Mutating a minibinder against Conodipine-M alpha chain

Target, Conodipine-M alpha chain from Acropora: MRTTVILFDLLLLLAVYDGVTSSCFVMHNGCSVPLDVYVPYKSTFTPACKKHDVCYYCGQHWGWSQRDCDERFKKDMYKLCESKYGKKRFLGSLFNKERLCKSSGADAYHLAVRTGGHLYYESKSPDWCKETCAKNYGDPFKSL

Starting binder: QKKKKLSSFRQAVIAVIQKFAAKAIKAAGGGGDDEDEKEEKFHKYYKKNKKEFEKELKKFAKKVEKELKQ

The two are predicted to dock like this:
Amino acid sequence: MRTTVILFDLLLLLAVYDGVTSSCFVMHNGCSVPLDVYVPYKSTFTPACKKHDVCYYCGQHWGWSQRDCDERFKKDMYKLCESKYGKKRFLGSLFNKERLCKSSGADAYHLAVRTGGHLYYESKSPDWCKETCAKNYGDPFKSL
Amino acid sequence: QKKKKLSSFRQAVIAVIQKFAAKAIKAAGGGGDDEDEKEEKFHKYYKKNKKEFEKELKKFAKKVEKELKQ
Repeated sequence: MRTTVILFDLLLLLAVYDGVTSSCFVMHNGCSVPLDVYVPYKSTFTPACKKHDVCYYCGQHWGWSQRDCDERFKKDMYKLCESKYGKKRFLGSLFNKERLCKSSGADAYHLAVRTGGHLYYESKSPDWCKETCAKNYGDPFKSL
Repeated sequence: QKKKKLSSFRQAVIAVIQKFAAKAIKAAGGGGDDEDEKEEKFHKYYKKNKKEFEKELKKFAKKVEKELKQ
């Protein structure tokens, strides 16, 4: 069991590292928590969470405010709701999953970062933020 | 030190959302394994308790600010 767990952790590190070395090195946590527990909309919003993380790391270097990052995060999550549920809007008029994804999913995440994001918006960007690929990844003036 | 704290704070902010989802599932009498059902329970609970969600976020922010001063 310990050998399997250690090997699993190493494989996860290698997978993340391989992704970075193949195209662009950026650091992000996505929408994850340290425990394997249910997080609403985690898979749906993970791309927006990752971009938002990079925006928070690199905003000091590129001149993106925390508010710039947070507003893009909301817009990107709205787009992800539309992509996932937009074709089902007709069938679910009373329980429109797209609307709920936005109003209770995306808005909850946006409120969370508006309320607590100042605690982790990076005051000094790490060196990897200087790369053009990191700028493109986290740029709050570009949509997902 | 600062990078490690920032990563932990990101996860903690998401954890407030996770804690509210757990409360929603408990209030509905437990949940099935279907994420769509869990998300529906979360929406119903969140709509009724949005102010409490905001309060928990502010409480978390104050706690972290206090710990950073120490």

All structures and binding effects described here were computed, and none were measured.

The first variant changed the binder's Glu39 to Asp, Phe42 to Leu and Ala61 to Gly. Glu39 had hydrogen-bonded to the target's Tyr38 and Tyr41, Phe42 had rested on its Pro40, and Ala61 had grazed its Leu119. The variant ranked far worse than the start. It could not be placed reliably on the target, though glycine may have loosened the second helix.

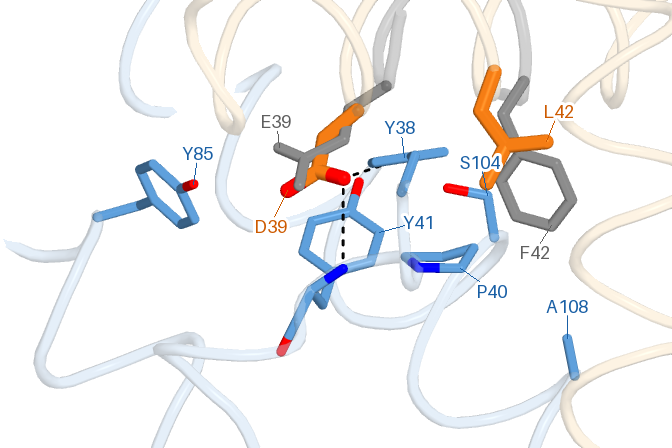
Glu39 to Asp and Phe42 to Leu near target Tyr38, Pro40 and Tyr41, with old side chains gray, new ones orange and target residues blue. Dashes in these pictures mark polar contacts in a single prediction; the text goes by what most predictions agree on, which may be fewer bonds.

Arg10 to Lys and Gln18 to Asp altered the first helix, where Arg10 had touched target Tyr120 and Gln18 target Val37 and Val39. Predicted affinity fell sharply. Lys10 formed a salt bridge with target Asp53, but Asp18 sat near the like charge of target Asp36, and binder Glu39 and Glu65 lost hydrogen bonds. Repulsion may have contributed.

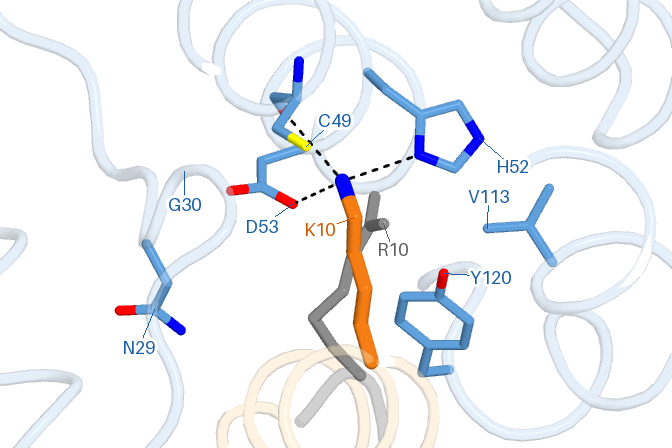
Arg10 to Lys, with target His52, Asp53 and Tyr120.

Lys2 to Tyr was paired with Ile17 to Ala. Lys2 had made no lasting contact, while Ile17 had lain against target Pro40 and Tyr109. This variant was predicted to bind far more weakly. Its position was uncertain; alanine may have left a hydrophobic gap, but neither mutation was tested alone.

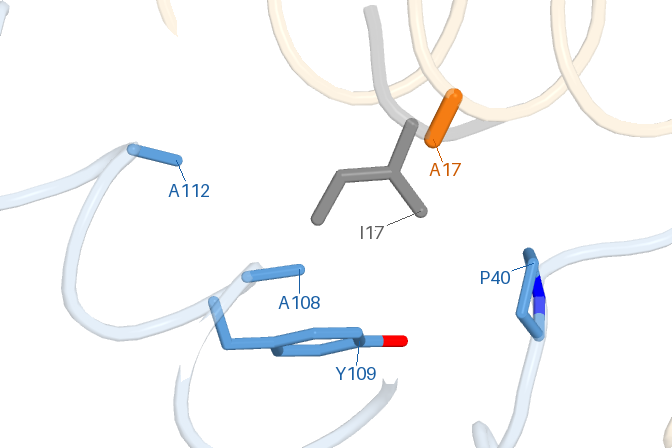
Ile17 to Ala, with target Pro40 and Tyr109.

Next came Lys2 to Trp, Glu39 to Met and Glu65 to Thr. Lys2 had been free, Glu39 bonded to target Tyr38 and Tyr41, and Glu65 bonded to target His118. The mutations were predicted to destabilize the complex. Trp2 found no partner, both replacements for glutamate lost the hydrogen bonds, and binder Phe9 left target Leu119. These losses may have added up.

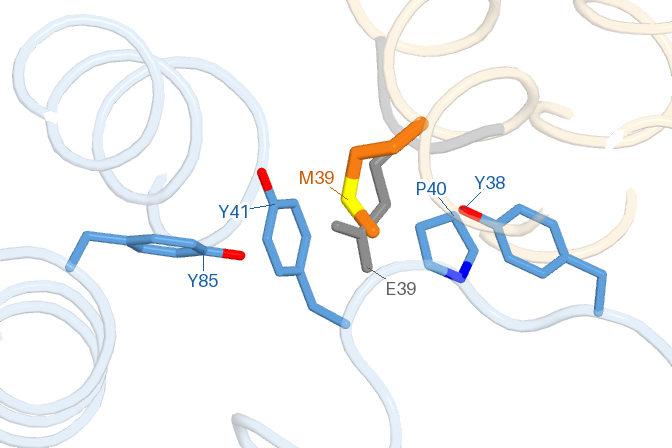
Glu39 to Met, with target Tyr38 and Tyr41.

Another variant combined Leu6 to Phe, Glu40 to Val and Tyr46 to Asn. Leu6 had touched target Tyr120, Glu40 nothing consistently, and Tyr46 target Ser104 and Ala108. It ranked much worse. No dependable binding arrangement emerged, so loss of the Tyr46 ring was only one possible cause.

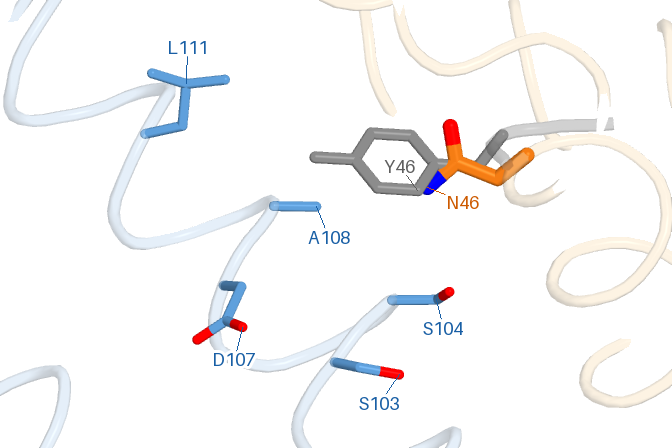
Tyr46 to Asn, with target Ser104 and Ala108.

Gln18 to Asn shortened the side chain lying across target Val37 and Val39. Predicted affinity fell. Asn18 gained a hydrogen bond to the backbone of target Tyr38 but lost Val39, suggesting that reach mattered more here than the added bond.

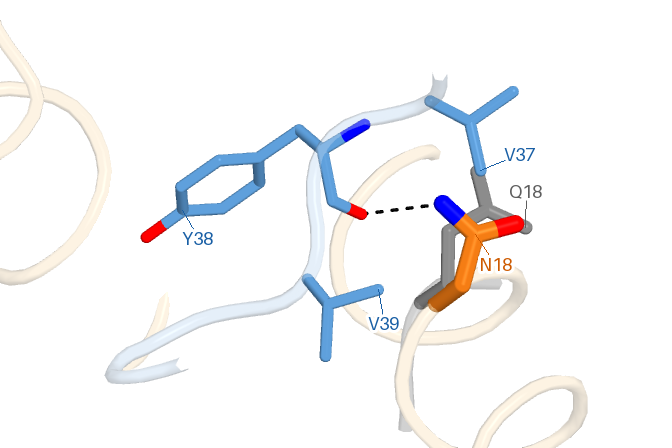
Gln18 to Asn, with target Val37, Tyr38 and Val39.

Gln11 to Thr, Glu39 to Arg and Phe42 to Ile replaced residues that had met the target's Pro34, its Tyr38 and Tyr41, and its Pro40, respectively. The ranking was about the same, and the start remained the best design so far. Thr11 made only faint contact, Ile42 covered target Tyr38 and Pro40, and Arg39 bonded to target Tyr85 while approaching the positive target Lys84. Gains and losses may have cancelled.

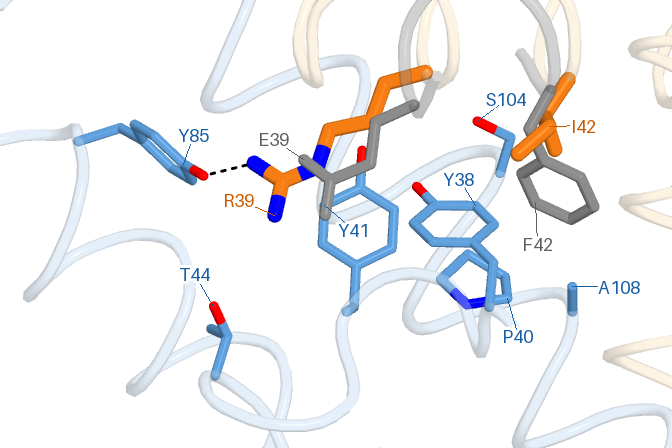
Glu39 to Arg and Phe42 to Ile, with target Tyr38, Pro40, Tyr41 and Tyr85.

Phe9 to Ile came with Ala15 to Lys. Phe9 had lain on target Leu119 and Tyr120, and Ala15 had brushed target Val33. The variant was predicted to bind more tightly and became the best design so far. Both new residues kept the same partners, so the contacts did not explain the gain.

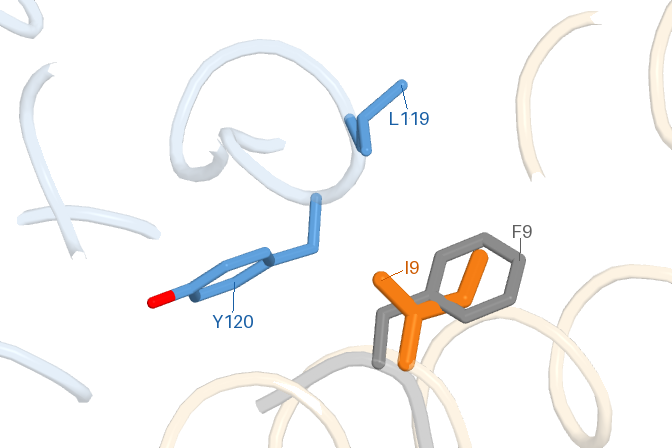
Phe9 to Ile, with target Leu119 and Tyr120.

On that design, Ile17 to Val, Ala21 to Ile and Phe60 to Trp were tried. Ile17 had touched target Pro40, Tyr109 and Ala112, Ala21 target Tyr38 and Pro40, and Phe60 only the edge of target Leu119. Predicted affinity dropped steeply. The binder's placement was unreliable; a gap at position 17 or crowding by the larger residues could have been responsible.

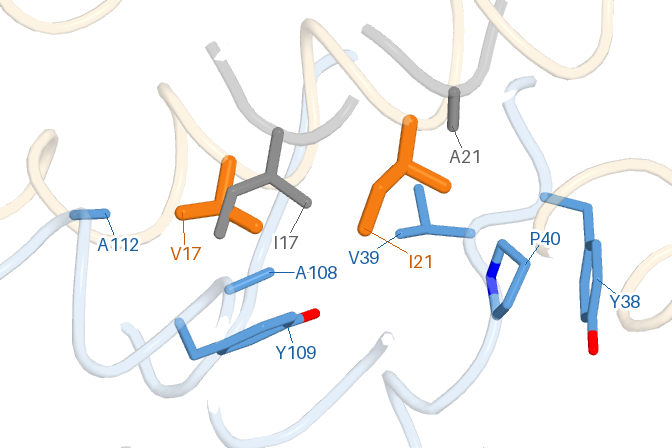
Ile17 to Val and Ala21 to Ile, with target Tyr38, Pro40 and Tyr109.

His43 to Leu replaced a second-helix residue that had hydrogen-bonded to target Tyr41, Ser104 and the Leu100 backbone. This was predicted to destabilize the complex. Leucine touched the same residues without those bonds, so the site probably needed polar groups as well as bulk.

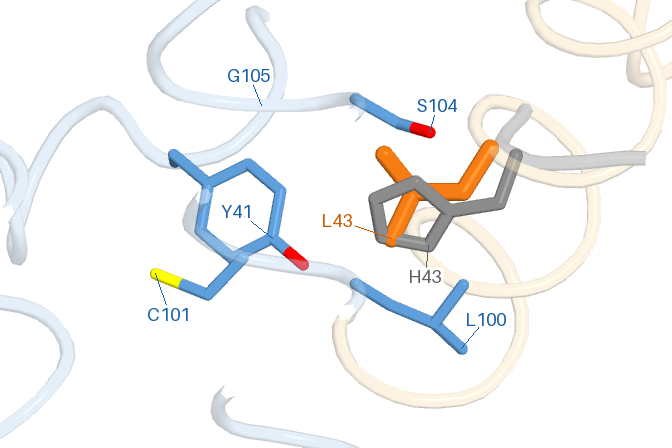
His43 to Leu, with target Tyr41, Leu100 and Ser104.

Arg10 to Ser shrank a residue that by then touched target Tyr57 and Tyr120 and bonded to the latter's backbone. Predicted affinity rose, and the mutation was carried forward. The binder shifted: Ser10 met target Gly30 and hydrogen-bonded to target Asp53 and the Cys49 backbone, while binder Ile9 reached target His52, Tyr56 and Val113. Although some contacts elsewhere were lost, the small side chain probably let this end of the helix settle deeper.

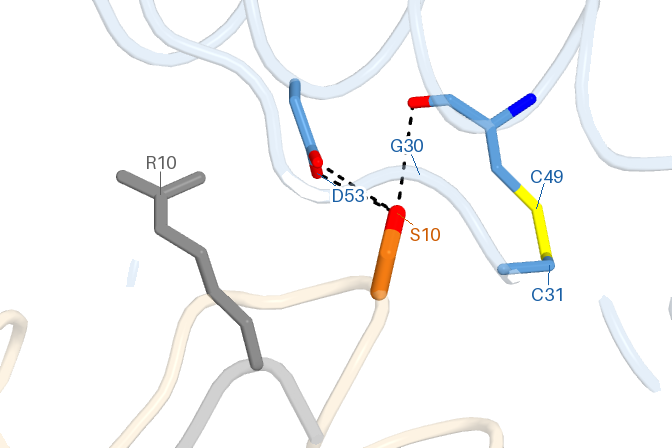
Arg10 to Ser, with the old binder laid onto the new pose, and target Gly30, Cys49 and Asp53.

Ile17 to Leu changed the branching of a residue now touching target Val39, Pro40, Ala108 and Tyr109. Predicted affinity hardly moved, and isoleucine stayed. Leu17 retained only Tyr109, while binder Gln11 gained a bond to the target Ser32 backbone. Keeping the same hydrophobic volume may have been enough.

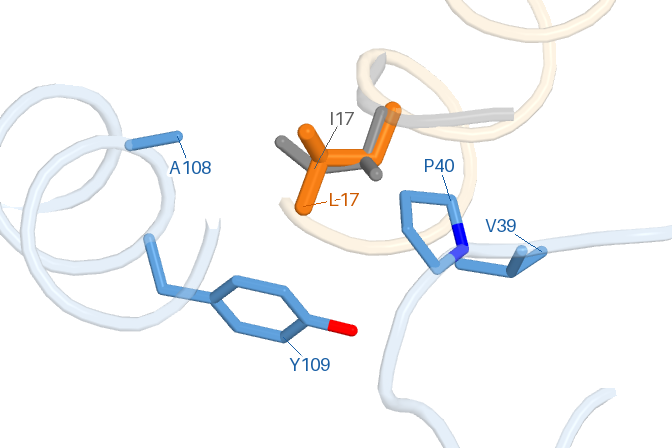
Ile17 to Leu, with target Val39, Pro40, Ala108 and Tyr109.

Ser7 to Pro, Gln11 to Glu and Glu39 to Asp followed. Ser7, in the opening loop, had skimmed target Tyr120; Gln11 had touched target Asn29 and Val33; and Glu39 had met target Tyr38 and Tyr41. Together they were predicted to stabilize the complex, giving a new best design so far. Pro7 settled against Tyr120, Glu11 bonded to Asn29, and Asp39 and the binder's Lys38 backbone added bonds to Tyr38. Any of these could have helped. Asp39 had also been in the first variant, so it was unlikely to have caused that drop alone.

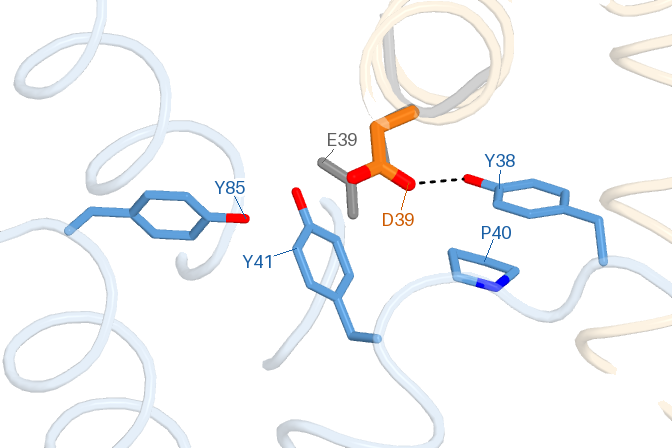
Glu39 to Asp, with target Tyr38 and Tyr41.

Leu57 to Ile altered a second-helix residue set against target Leu111, Ala112 and Thr115. The variant ranked worse. Ile57 kept those partners, leaving the cause unclear, though branching close to the backbone tends to suit helices less well.

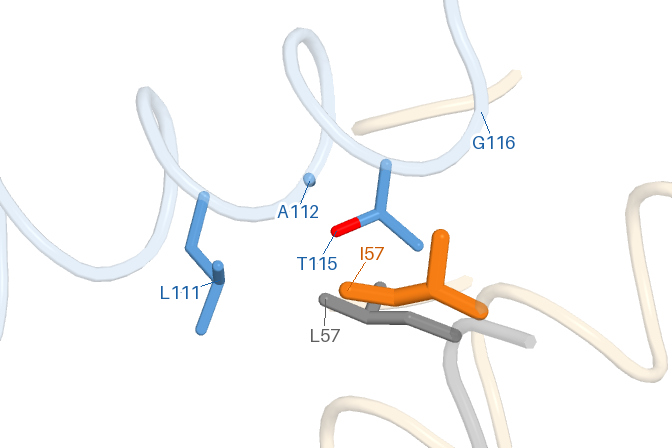
Leu57 to Ile, with target Leu111, Ala112 and Thr115.

Glu54 to Asp shortened a side chain resting on target Leu111. The ranking was essentially unchanged, and glutamate was retained. Asp54 scarcely reached Leu111, so this contact probably contributed little.

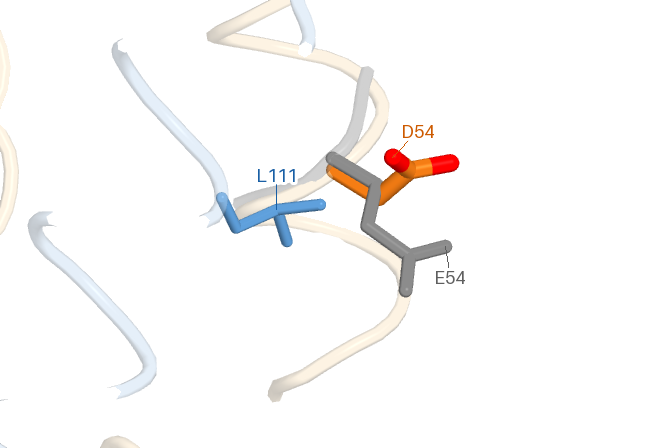
Glu54 to Asp, with target Leu111.

Lys38 to Ala and Asp39 to Glu changed neighboring binder residues that had both hydrogen-bonded to target Tyr38. Predicted affinity stayed about level, and neither mutation was kept. Ala38 still touched Tyr38 and Glu39 lay against target Tyr41, but the bonds disappeared, suggesting they were dispensable.

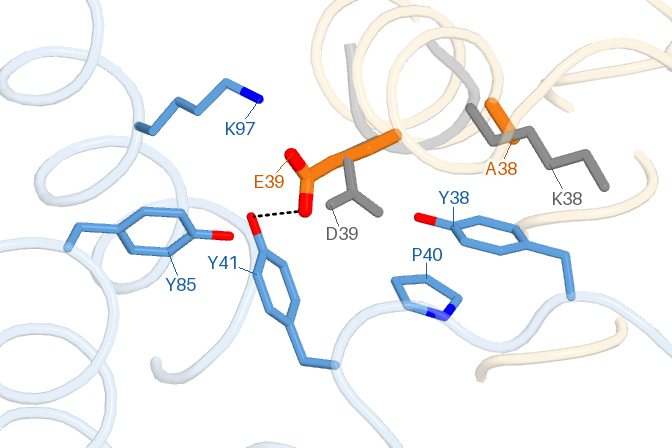
Lys38 to Ala and Asp39 to Glu, with target Tyr38 and Tyr41.

Lys38 to Leu again replaced the residue that had touched target Tyr38 and bonded to it through its own backbone. The variant was predicted to bind about as tightly and was not adopted. Leu38 preserved both interactions, so the positive charge seemed unnecessary.

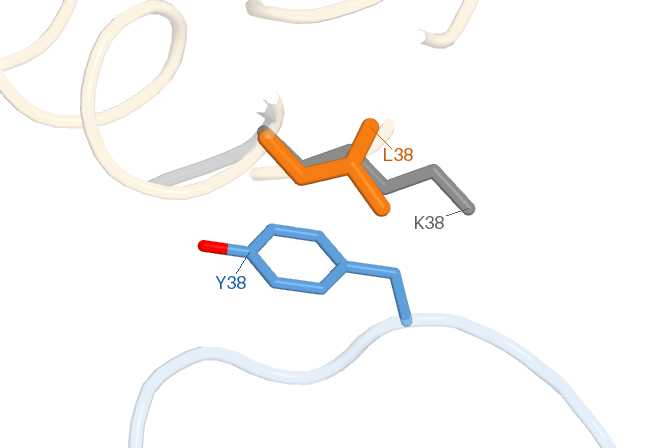
Lys38 to Leu, with target Tyr38.

The overall best design carried Ser7 to Pro, Phe9 to Ile, Arg10 to Ser, Gln11 to Glu, Ala15 to Lys and Glu39 to Asp. It ranked far better than the start, with a confidently predicted interface.

Final binder: QKKKKLPSISEAVIKVIQKFAAKAIKAAGGGGDDEDEKDEKFHKYYKKNKKEFEKELKKFAKKVEKELKQ

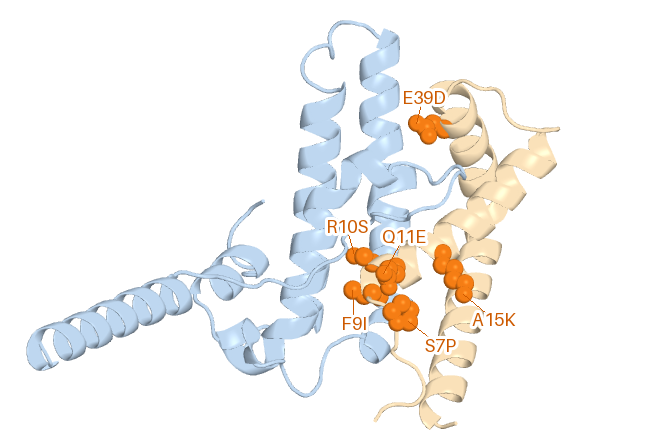
The whole final complex, with the target pale blue, the binder pale orange and side chains that differ from the start as orange spheres.

The predictions favored two helices presenting a largely hydrophobic face, with a few polar anchors. On the first helix, they favored a small hydrogen-bonding residue at binder position 10, beside target Cys49 and Asp53, with Ile9 reaching target Tyr56, Val113 and Tyr120. Position 17 suited isoleucine or leucine against target Tyr109, and position 18 suited glutamine's reach across target Val37 and Val39. On the second helix, they favored His43 bonding to target Tyr41 and Ser104, and Leu57 against target Leu111, Ala112 and Thr115. Binder positions 38, 39 and 54 appeared tolerant.

The predictions argued against shortening Gln18, making position 43 nonpolar and putting isoleucine at 57. Smaller residues at 17 or 46, glycine at 61 and a negative charge at 18 also looked worth avoiding, though each was tested only alongside other mutations.